The starting design is a 64-residue minibinder with three helices, set against a MutT/NUDIX family NTP pyrophosphohydrolase from Rhizobium.

Target sequence: MLEHTPEFQSVLRHRLPDIPQAGAVCLRRTGQDVEILLVGSKRNGRWGLPKGHIEGSETTYAAAEREAFEEAGIRGKVSVRPFGDFTYFKGADMQRYKVTSHILHVTSVADTFPEYKTRETRWFLINDAAIEAGQPGLRALLKRLLLEASTSGNLSRAMTDFEVAPIWYDP

Starting design: MDFDFDAYDEIMEDLFYAFIFYLRKNNPDLYKPFKEYIKDSFGDDDDELSVEELLEALIEFLSQ

Helix 1 lies along the target's Leu16, Phe89, Arg96 and Pro136, while helix 2 covers the target's Met94. An acidic loop runs beside target residues 88 to 91, among several basic side chains, and leads into helix 3, which also touches the target's Phe89.

Nothing here has been tested in the laboratory: all structures and all effects on binding are model predictions. Each variant is compared with the parent, the best design so far. Substituted residues always belong to the binder.

## Variant 1

What happens with histidine in place of Tyr17, phenylalanine in place of Tyr31, valine in place of Ile38 and threonine in place of Asp47?

Result: The variant is a comparable predicted binder, and the parent stays. His17 adds a hydrogen bond to the target's Arg96, while Phe31 and Val38 still cover the target's Met94. Thr47 gives up hydrogen bonds to the backbone of target Lys42 and Arg43, so gains and losses may cancel.

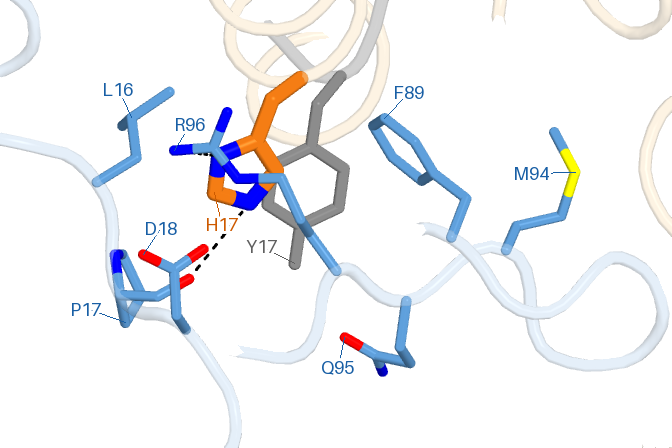
Histidine in place of Tyr17 near target Leu16, Phe89 and Arg96, with the old side chain gray, the new one orange and target residues blue. The close-ups each come from a single predicted structure, whose polar contacts are dashed; the text counts only contacts that most of the models share.

## Variant 2

How does the design fare with tyrosine in place of both Arg24 and Ile38, phenylalanine in place of Tyr31 and methionine in place of Glu53?

Result: It is a much poorer predicted binder. Uncharged Met53 cannot keep the salt bridge to the target's Arg46, one plausible cost. Tyr24 finds no lasting contact, though Phe31 and Tyr38 both reach the target's Met94.

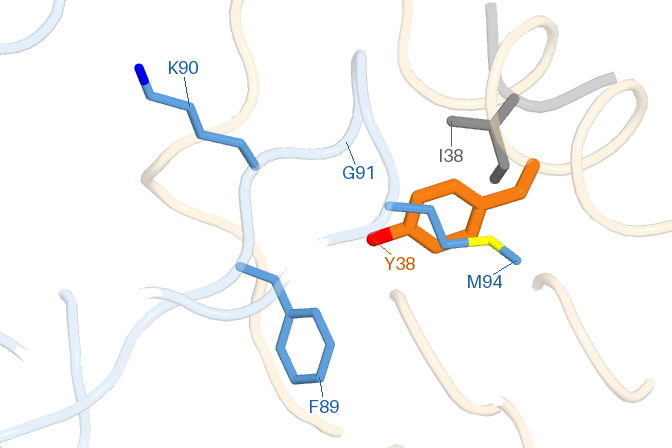
Tyrosine in place of Ile38, with target Gly91 and Met94.

## Variant 3

What follows from aspartate in place of Glu10 and phenylalanine in place of Glu13?

Result: A much poorer predicted binder emerges. The shorter Asp10 leaves the target's Pro136 and only grazes its Gly137. Phe13 still meets the target's Phe89, but a ring without polar atoms cannot keep the hydrogen bond to target Thr87. Either loss could matter.

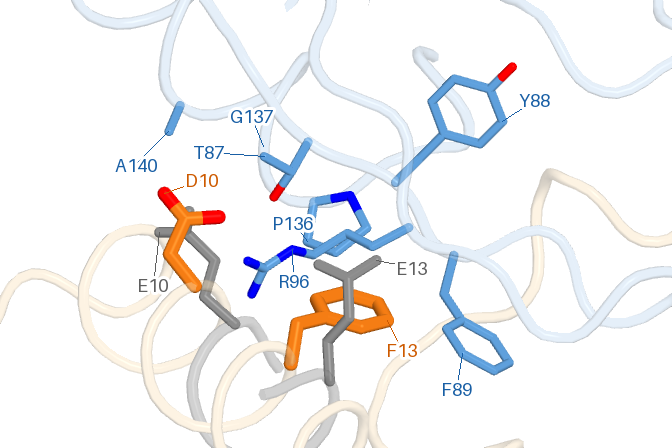
Phenylalanine in place of Glu13 and aspartate in place of Glu10, with target Thr87, Phe89 and Pro136.

## Variant 4

What comes of tyrosine in place of Asp14 and leucine in place of Tyr17?

Result: This is a much poorer predicted binder, with no reliable placement on the target. In the parent, Asp14 pairs with target Arg13 and Arg96, and Tyr17 hydrogen-bonds to the backbone of target Pro17. Removing both polar groups may unseat helix 1.

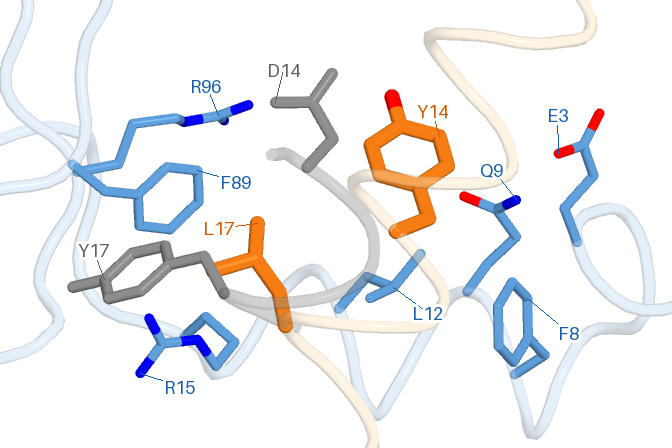
Leucine in place of Tyr17 and tyrosine in place of Asp14, with target Gln9, Phe89 and Arg96.

## Variant 5

What is the effect of lysine in place of Glu13 and proline in place of Glu48?

Result: The pair makes a much poorer predicted binder whose position is uncertain. Lysine puts positive charge where Glu13 lay against the target's Arg96. Proline removes the acid that paired with the target's Lys51 and restricts the loop's backbone. Either could be responsible.

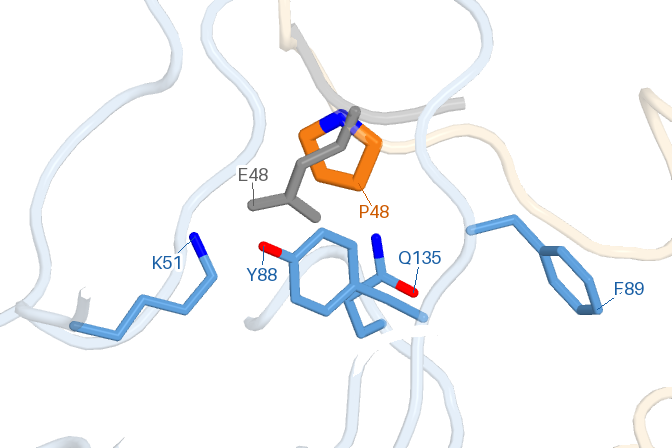
Proline in place of Glu48, with target Lys51, Tyr88 and Gln135.

## Variant 6

What happens with histidine in place of Tyr17 and threonine in place of Ser50?

Result: The variant is a better predicted binder and becomes the parent, carrying both substitutions forward. His17 keeps ring contacts with target Leu16 and Phe89, and trades a hydrogen bond to target Pro17 for one to Arg96. Ser50 hardly reached the target, whereas Thr50, with its extra methyl group, rests on target Pro136. Histidine also appeared in variant 1 without a net gain, so it cannot take sole credit.

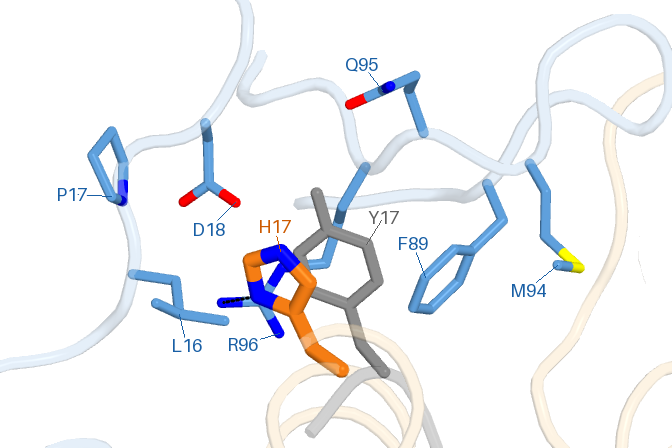
Histidine in place of Tyr17, with target Leu16, Phe89 and Arg96.

## Variant 7

How does the design respond to methionine in place of Glu10 and arginine in place of Glu48?

Result: It becomes a much poorer predicted binder. Met10 adds contact with the target's Pro136, but Arg48 exchanges a salt bridge to target Lys51 for like charge near both Lys51 and Arg119. Repulsion is the likeliest explanation.

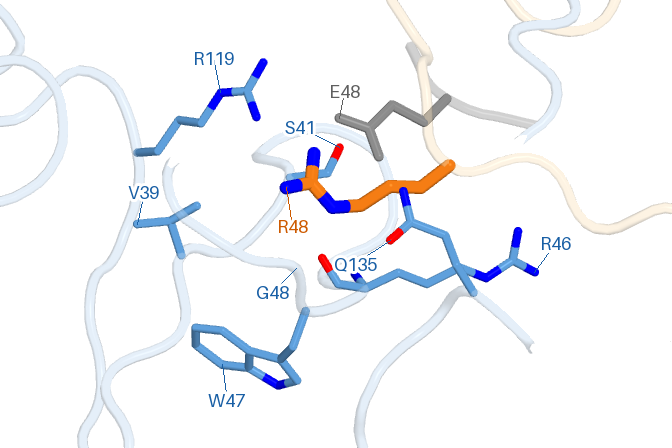
Arginine in place of Glu48, with target Arg46, Arg119 and Gln135.

## Variant 8

What comes of tyrosine in place of Lys25 and phenylalanine in place of Leu49?

Result: Together they give a better predicted binder, the new parent. Phe49 retains backbone hydrogen bonds to target Phe89 and Gln135, and its larger ring extends the packing from target Gly91 to Phe89 and Lys90. Neither residue at position 25 holds a lasting target contact here, so the added packing is the more evident explanation, though it is not tested alone.

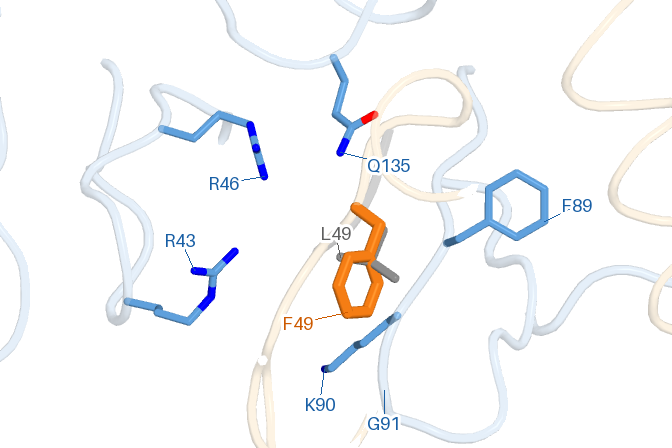
Phenylalanine in place of Leu49, with target Phe89, Lys90 and Gly91.

## Variant 9

What happens with glutamate in place of Leu15, lysine in place of Arg24, glutamine in place of Tyr31 and aspartate in place of Glu48?

Result: The outcome is a much poorer predicted binder, with no dependable bound structure. In the parent, Arg24 and Tyr31 hydrogen-bond to the target's Asp93, and the shorter Asp48 may not reach target Lys51 as glutamate does. Leu15 makes no lasting target contact, but a charge there could disturb the binder's own fold.

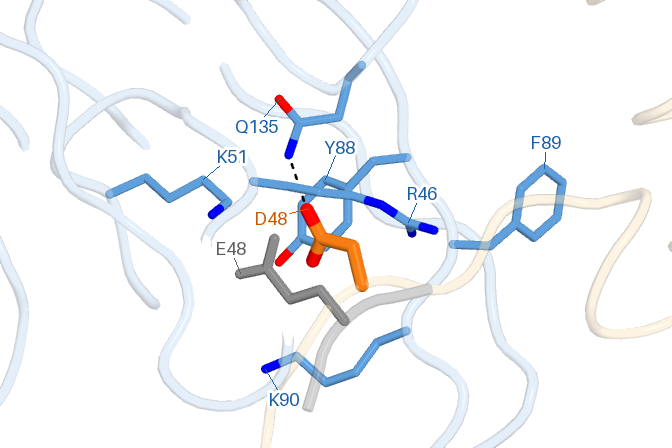
Aspartate in place of Glu48, with target Lys51, Tyr88 and Lys90.

## Variant 10

What follows from glutamate in place of both Asp6 and Arg24, phenylalanine in place of Lys35 and isoleucine in place of Asp44?

Result: This set yields a much poorer predicted binder. Glu24 and Phe35 give up a hydrogen bond and a salt bridge to the target's Asp93, although Phe35 lies against that loop. Glu6 keeps the salt bridge to target Lys143 but not Arg139, and Ile44 remains peripheral. Removing both positive charges near an aspartate may contribute.

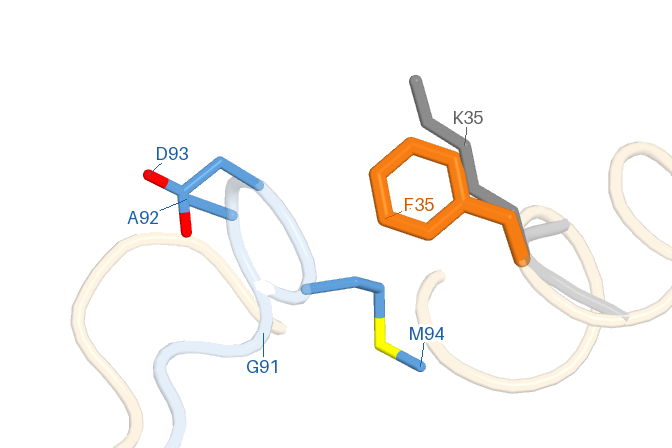
Phenylalanine in place of Lys35 near target Ala92, Asp93 and Met94, with the old binder laid onto the new pose.

## Variant 11

What is the effect of serine in place of Lys35 and leucine in place of Gln64?

Result: The variant is a similar predicted binder and is not kept. Ser35 exchanges the salt bridge to target Asp93 for a hydrogen bond to the backbone of target Ala92, suggesting that this bridge is replaceable. Position 64 has no lasting target contact either way.

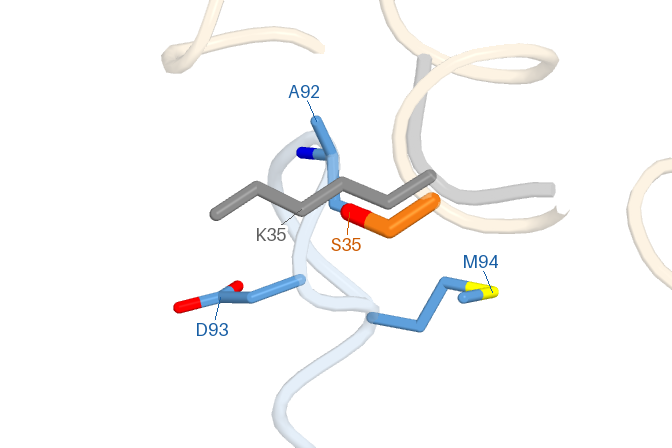
Serine in place of Lys35, with target Ala92 and Asp93.

## Variant 12

How does the design fare with asparagine in place of Asp14 and glutamate in place of Asp46?

Result: It is about as good a predicted binder as the parent, which stays. Asn14 holds the target's Arg96 by a hydrogen bond instead of a salt bridge, so charge seems optional there. Glu46 only brushes the target's Lys90, against which Asp46 rested.

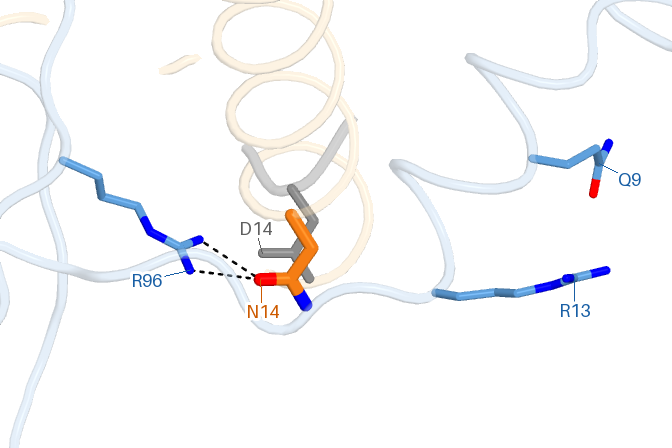
Asparagine in place of Asp14, with target Gln9, Arg13 and Arg96.

## Variant 13

What comes of valine in place of Phe34 and leucine in place of Ile38?

Result: These helix 2 substitutions make a much poorer predicted binder. The small Val34 no longer reaches the target's Met94, while Leu38 keeps that contact but loses target Ala92. The binder's Arg24 and Lys35 also release target Asp93, so reduced hydrophobic packing may loosen the hold on the whole target loop.

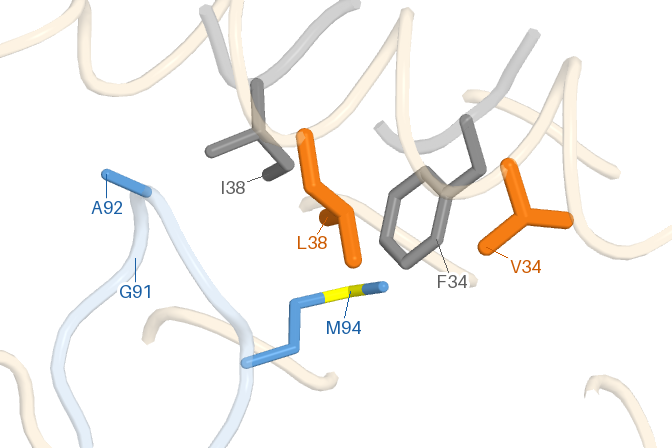
Leucine in place of Ile38 and valine in place of Phe34, with target Ala92 and Met94.

## Variant 14

What happens with asparagine in place of Asp14, serine in place of Phe21, glutamate in place of Asp46 and threonine in place of Asp47?

Result: The combination is a better predicted binder, and all its substitutions pass to the new parent. Ser21 replaces ring packing on target Leu16 with a hydrogen bond to its backbone and contact with target Arg15. Asn14 hydrogen-bonds to target Arg96. Glu46 now forms a salt bridge to target Lys90, while Thr47 loses one to target Arg43 but keeps its backbone bond to Gly91.

Asn14 and Glu46 changed little in variant 12, which points toward Ser21, Thr47 or their interplay with that pair.

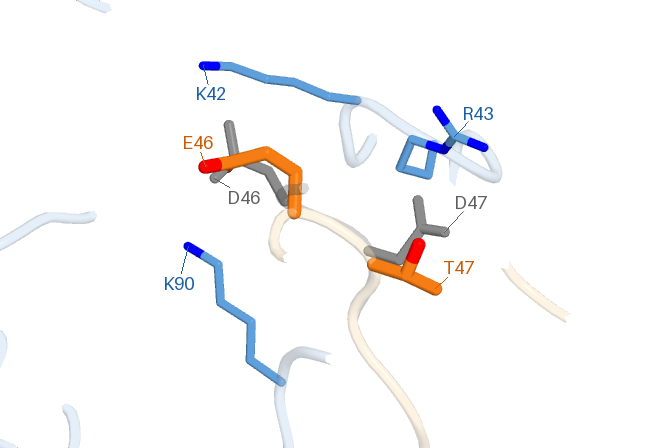
Threonine in place of Asp47 and glutamate in place of Asp46, with target Lys42, Arg43 and Lys90.

## Variant 15

What follows from valine in place of Ile20 and serine in place of Lys35?

Result: A comparable predicted binder emerges, leaving the parent unchanged. Val20 is smaller but still touches the target's Met94. Ser35 again trades the salt bridge to target Asp93 for a bond to the backbone of Ala92.

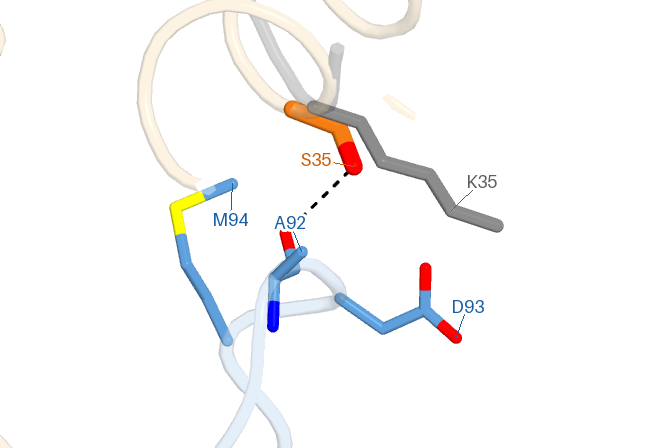
Serine in place of Lys35, with target Ala92, Asp93 and Met94.

## Variant 16

What is the effect of aspartate in place of Ala18 and valine in place of Ile20?

Result: The variant is neither a better nor a poorer predicted binder, and the parent stays. Asp18 forms a salt bridge to the target's Arg15, which alanine only grazed, and Val20 stays on target Met94. The binder's Ile38 loses Met94, but the contacts do not establish why the new bridge brings no gain.

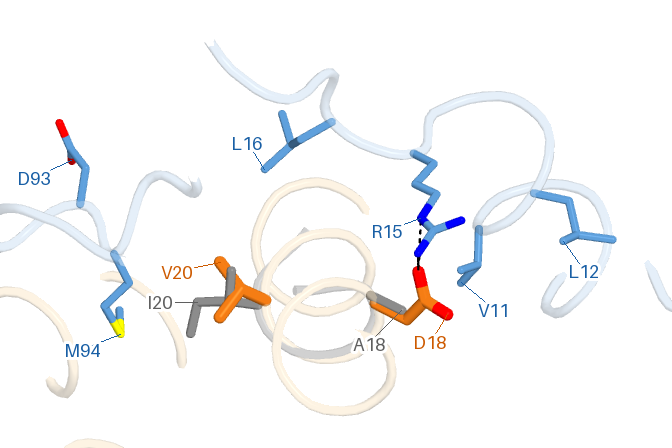
Valine in place of Ile20 and aspartate in place of Ala18, with target Arg15 and Met94.

## Variant 17

How does the design respond to leucine in place of Glu13 and valine in place of Phe34?

Result: It is a much poorer predicted binder. Leu13 touches the target's Phe89 but cannot hydrogen-bond to target Thr87, and Val34 again falls short of target Met94. Both losses echo earlier setbacks, though neither is isolated.

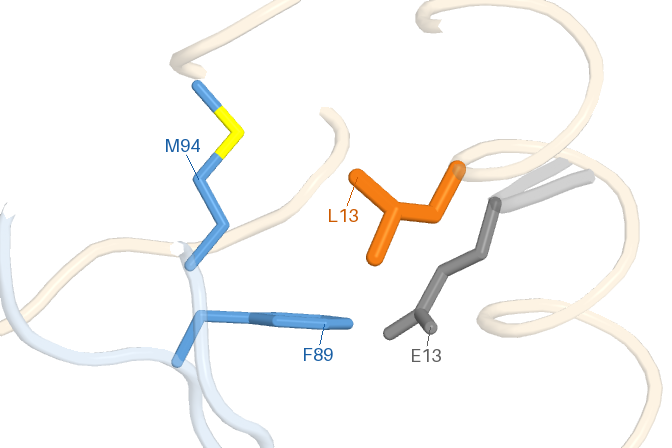
Leucine in place of Glu13 near target Phe89 and Met94, with the old binder laid onto the new pose.

## Variant 18

What comes of phenylalanine in place of Asp6 and serine in place of Lys35?

Result: The two give a similar predicted binder and are not carried forward. Phe6 stays against the target's Ala140 without the salt bridge to target Lys143, which therefore seems dispensable. Ser35 once more bonds to the backbone of target Ala92.

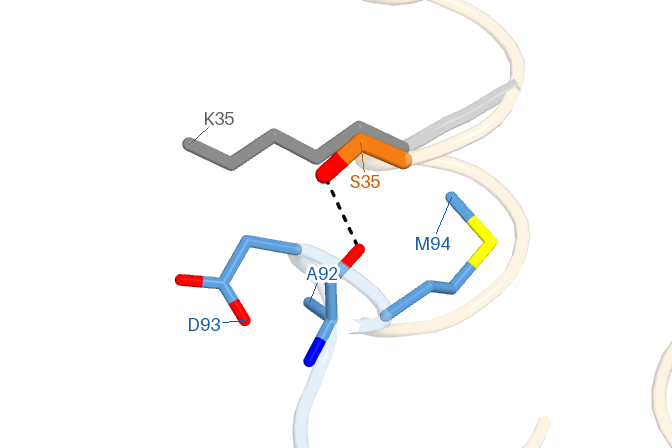
Serine in place of Lys35, with target Ala92, Asp93 and Met94.

## Variant 19

What happens with asparagine in place of Glu13 and leucine in place of Ser21?

Result: The variant is an equivalent predicted binder, so the parent stands. Asn13 preserves the hydrogen bond to target Thr87 and adds one to Arg96, suggesting that hydrogen bonding matters more here than negative charge. Leu21 replaces serine's bond to the backbone of target Leu16 with packing, so serine does not appear essential.

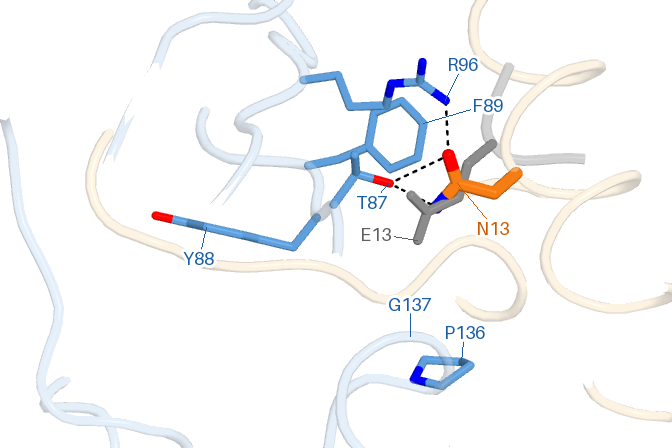
Asparagine in place of Glu13, with target Thr87, Phe89 and Arg96.

## What the target wants

The best design is variant 14, a much better predicted binder than the start, with a confidently modelled interface. It carries Asn14, His17, Ser21, Tyr25, Glu46, Thr47, Phe49 and Thr50.

Final design: MDFDFDAYDEIMENLFHAFISYLRYNNPDLYKPFKEYIKDSFGDDETEFTVEELLEALIEFLSQ

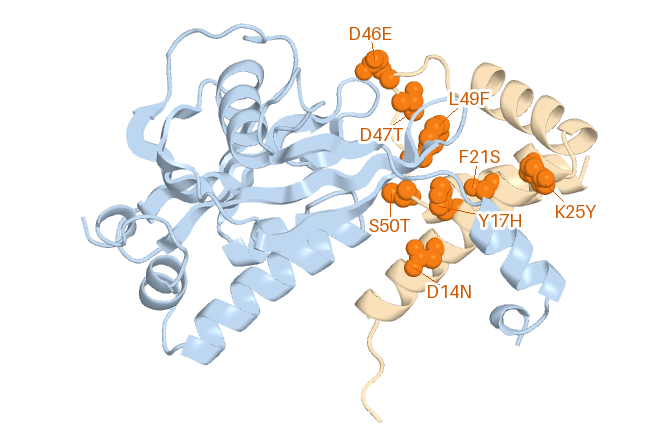
The whole final complex, with the target pale blue, the binder pale orange and side chains that differ from the start as orange spheres.

Because substitutions come in groups, advice on single positions is an inference. The predictions favor hydrophobic cover for the target's Phe89 and Met94. That means an aromatic ring at binder position 49, whose backbone also pairs with the target strand, and a large side chain at 34, supported by isoleucine at 38 and isoleucine or valine at 20. Threonine at 50 adds packing on the target's Pro136.

Around this core, they favor polar partners: glutamate or asparagine at 13 for target Thr87, aspartate or asparagine at 14 and histidine at 17 for target Arg96, and arginine at 24 for the backbone of target Asp93. Glutamates at 46, 48 and 53 suit the target's Lys90, Lys51 and Arg46. Positions 6, 18, 21 and 35 allow some choice.

The changes to avoid are those seen only in much poorer predicted binders, chiefly hydrophobic or positive residues at 13, tyrosine at 14 paired with leucine at 17, valine at 34, and replacement of Arg24, Glu48 or Glu53.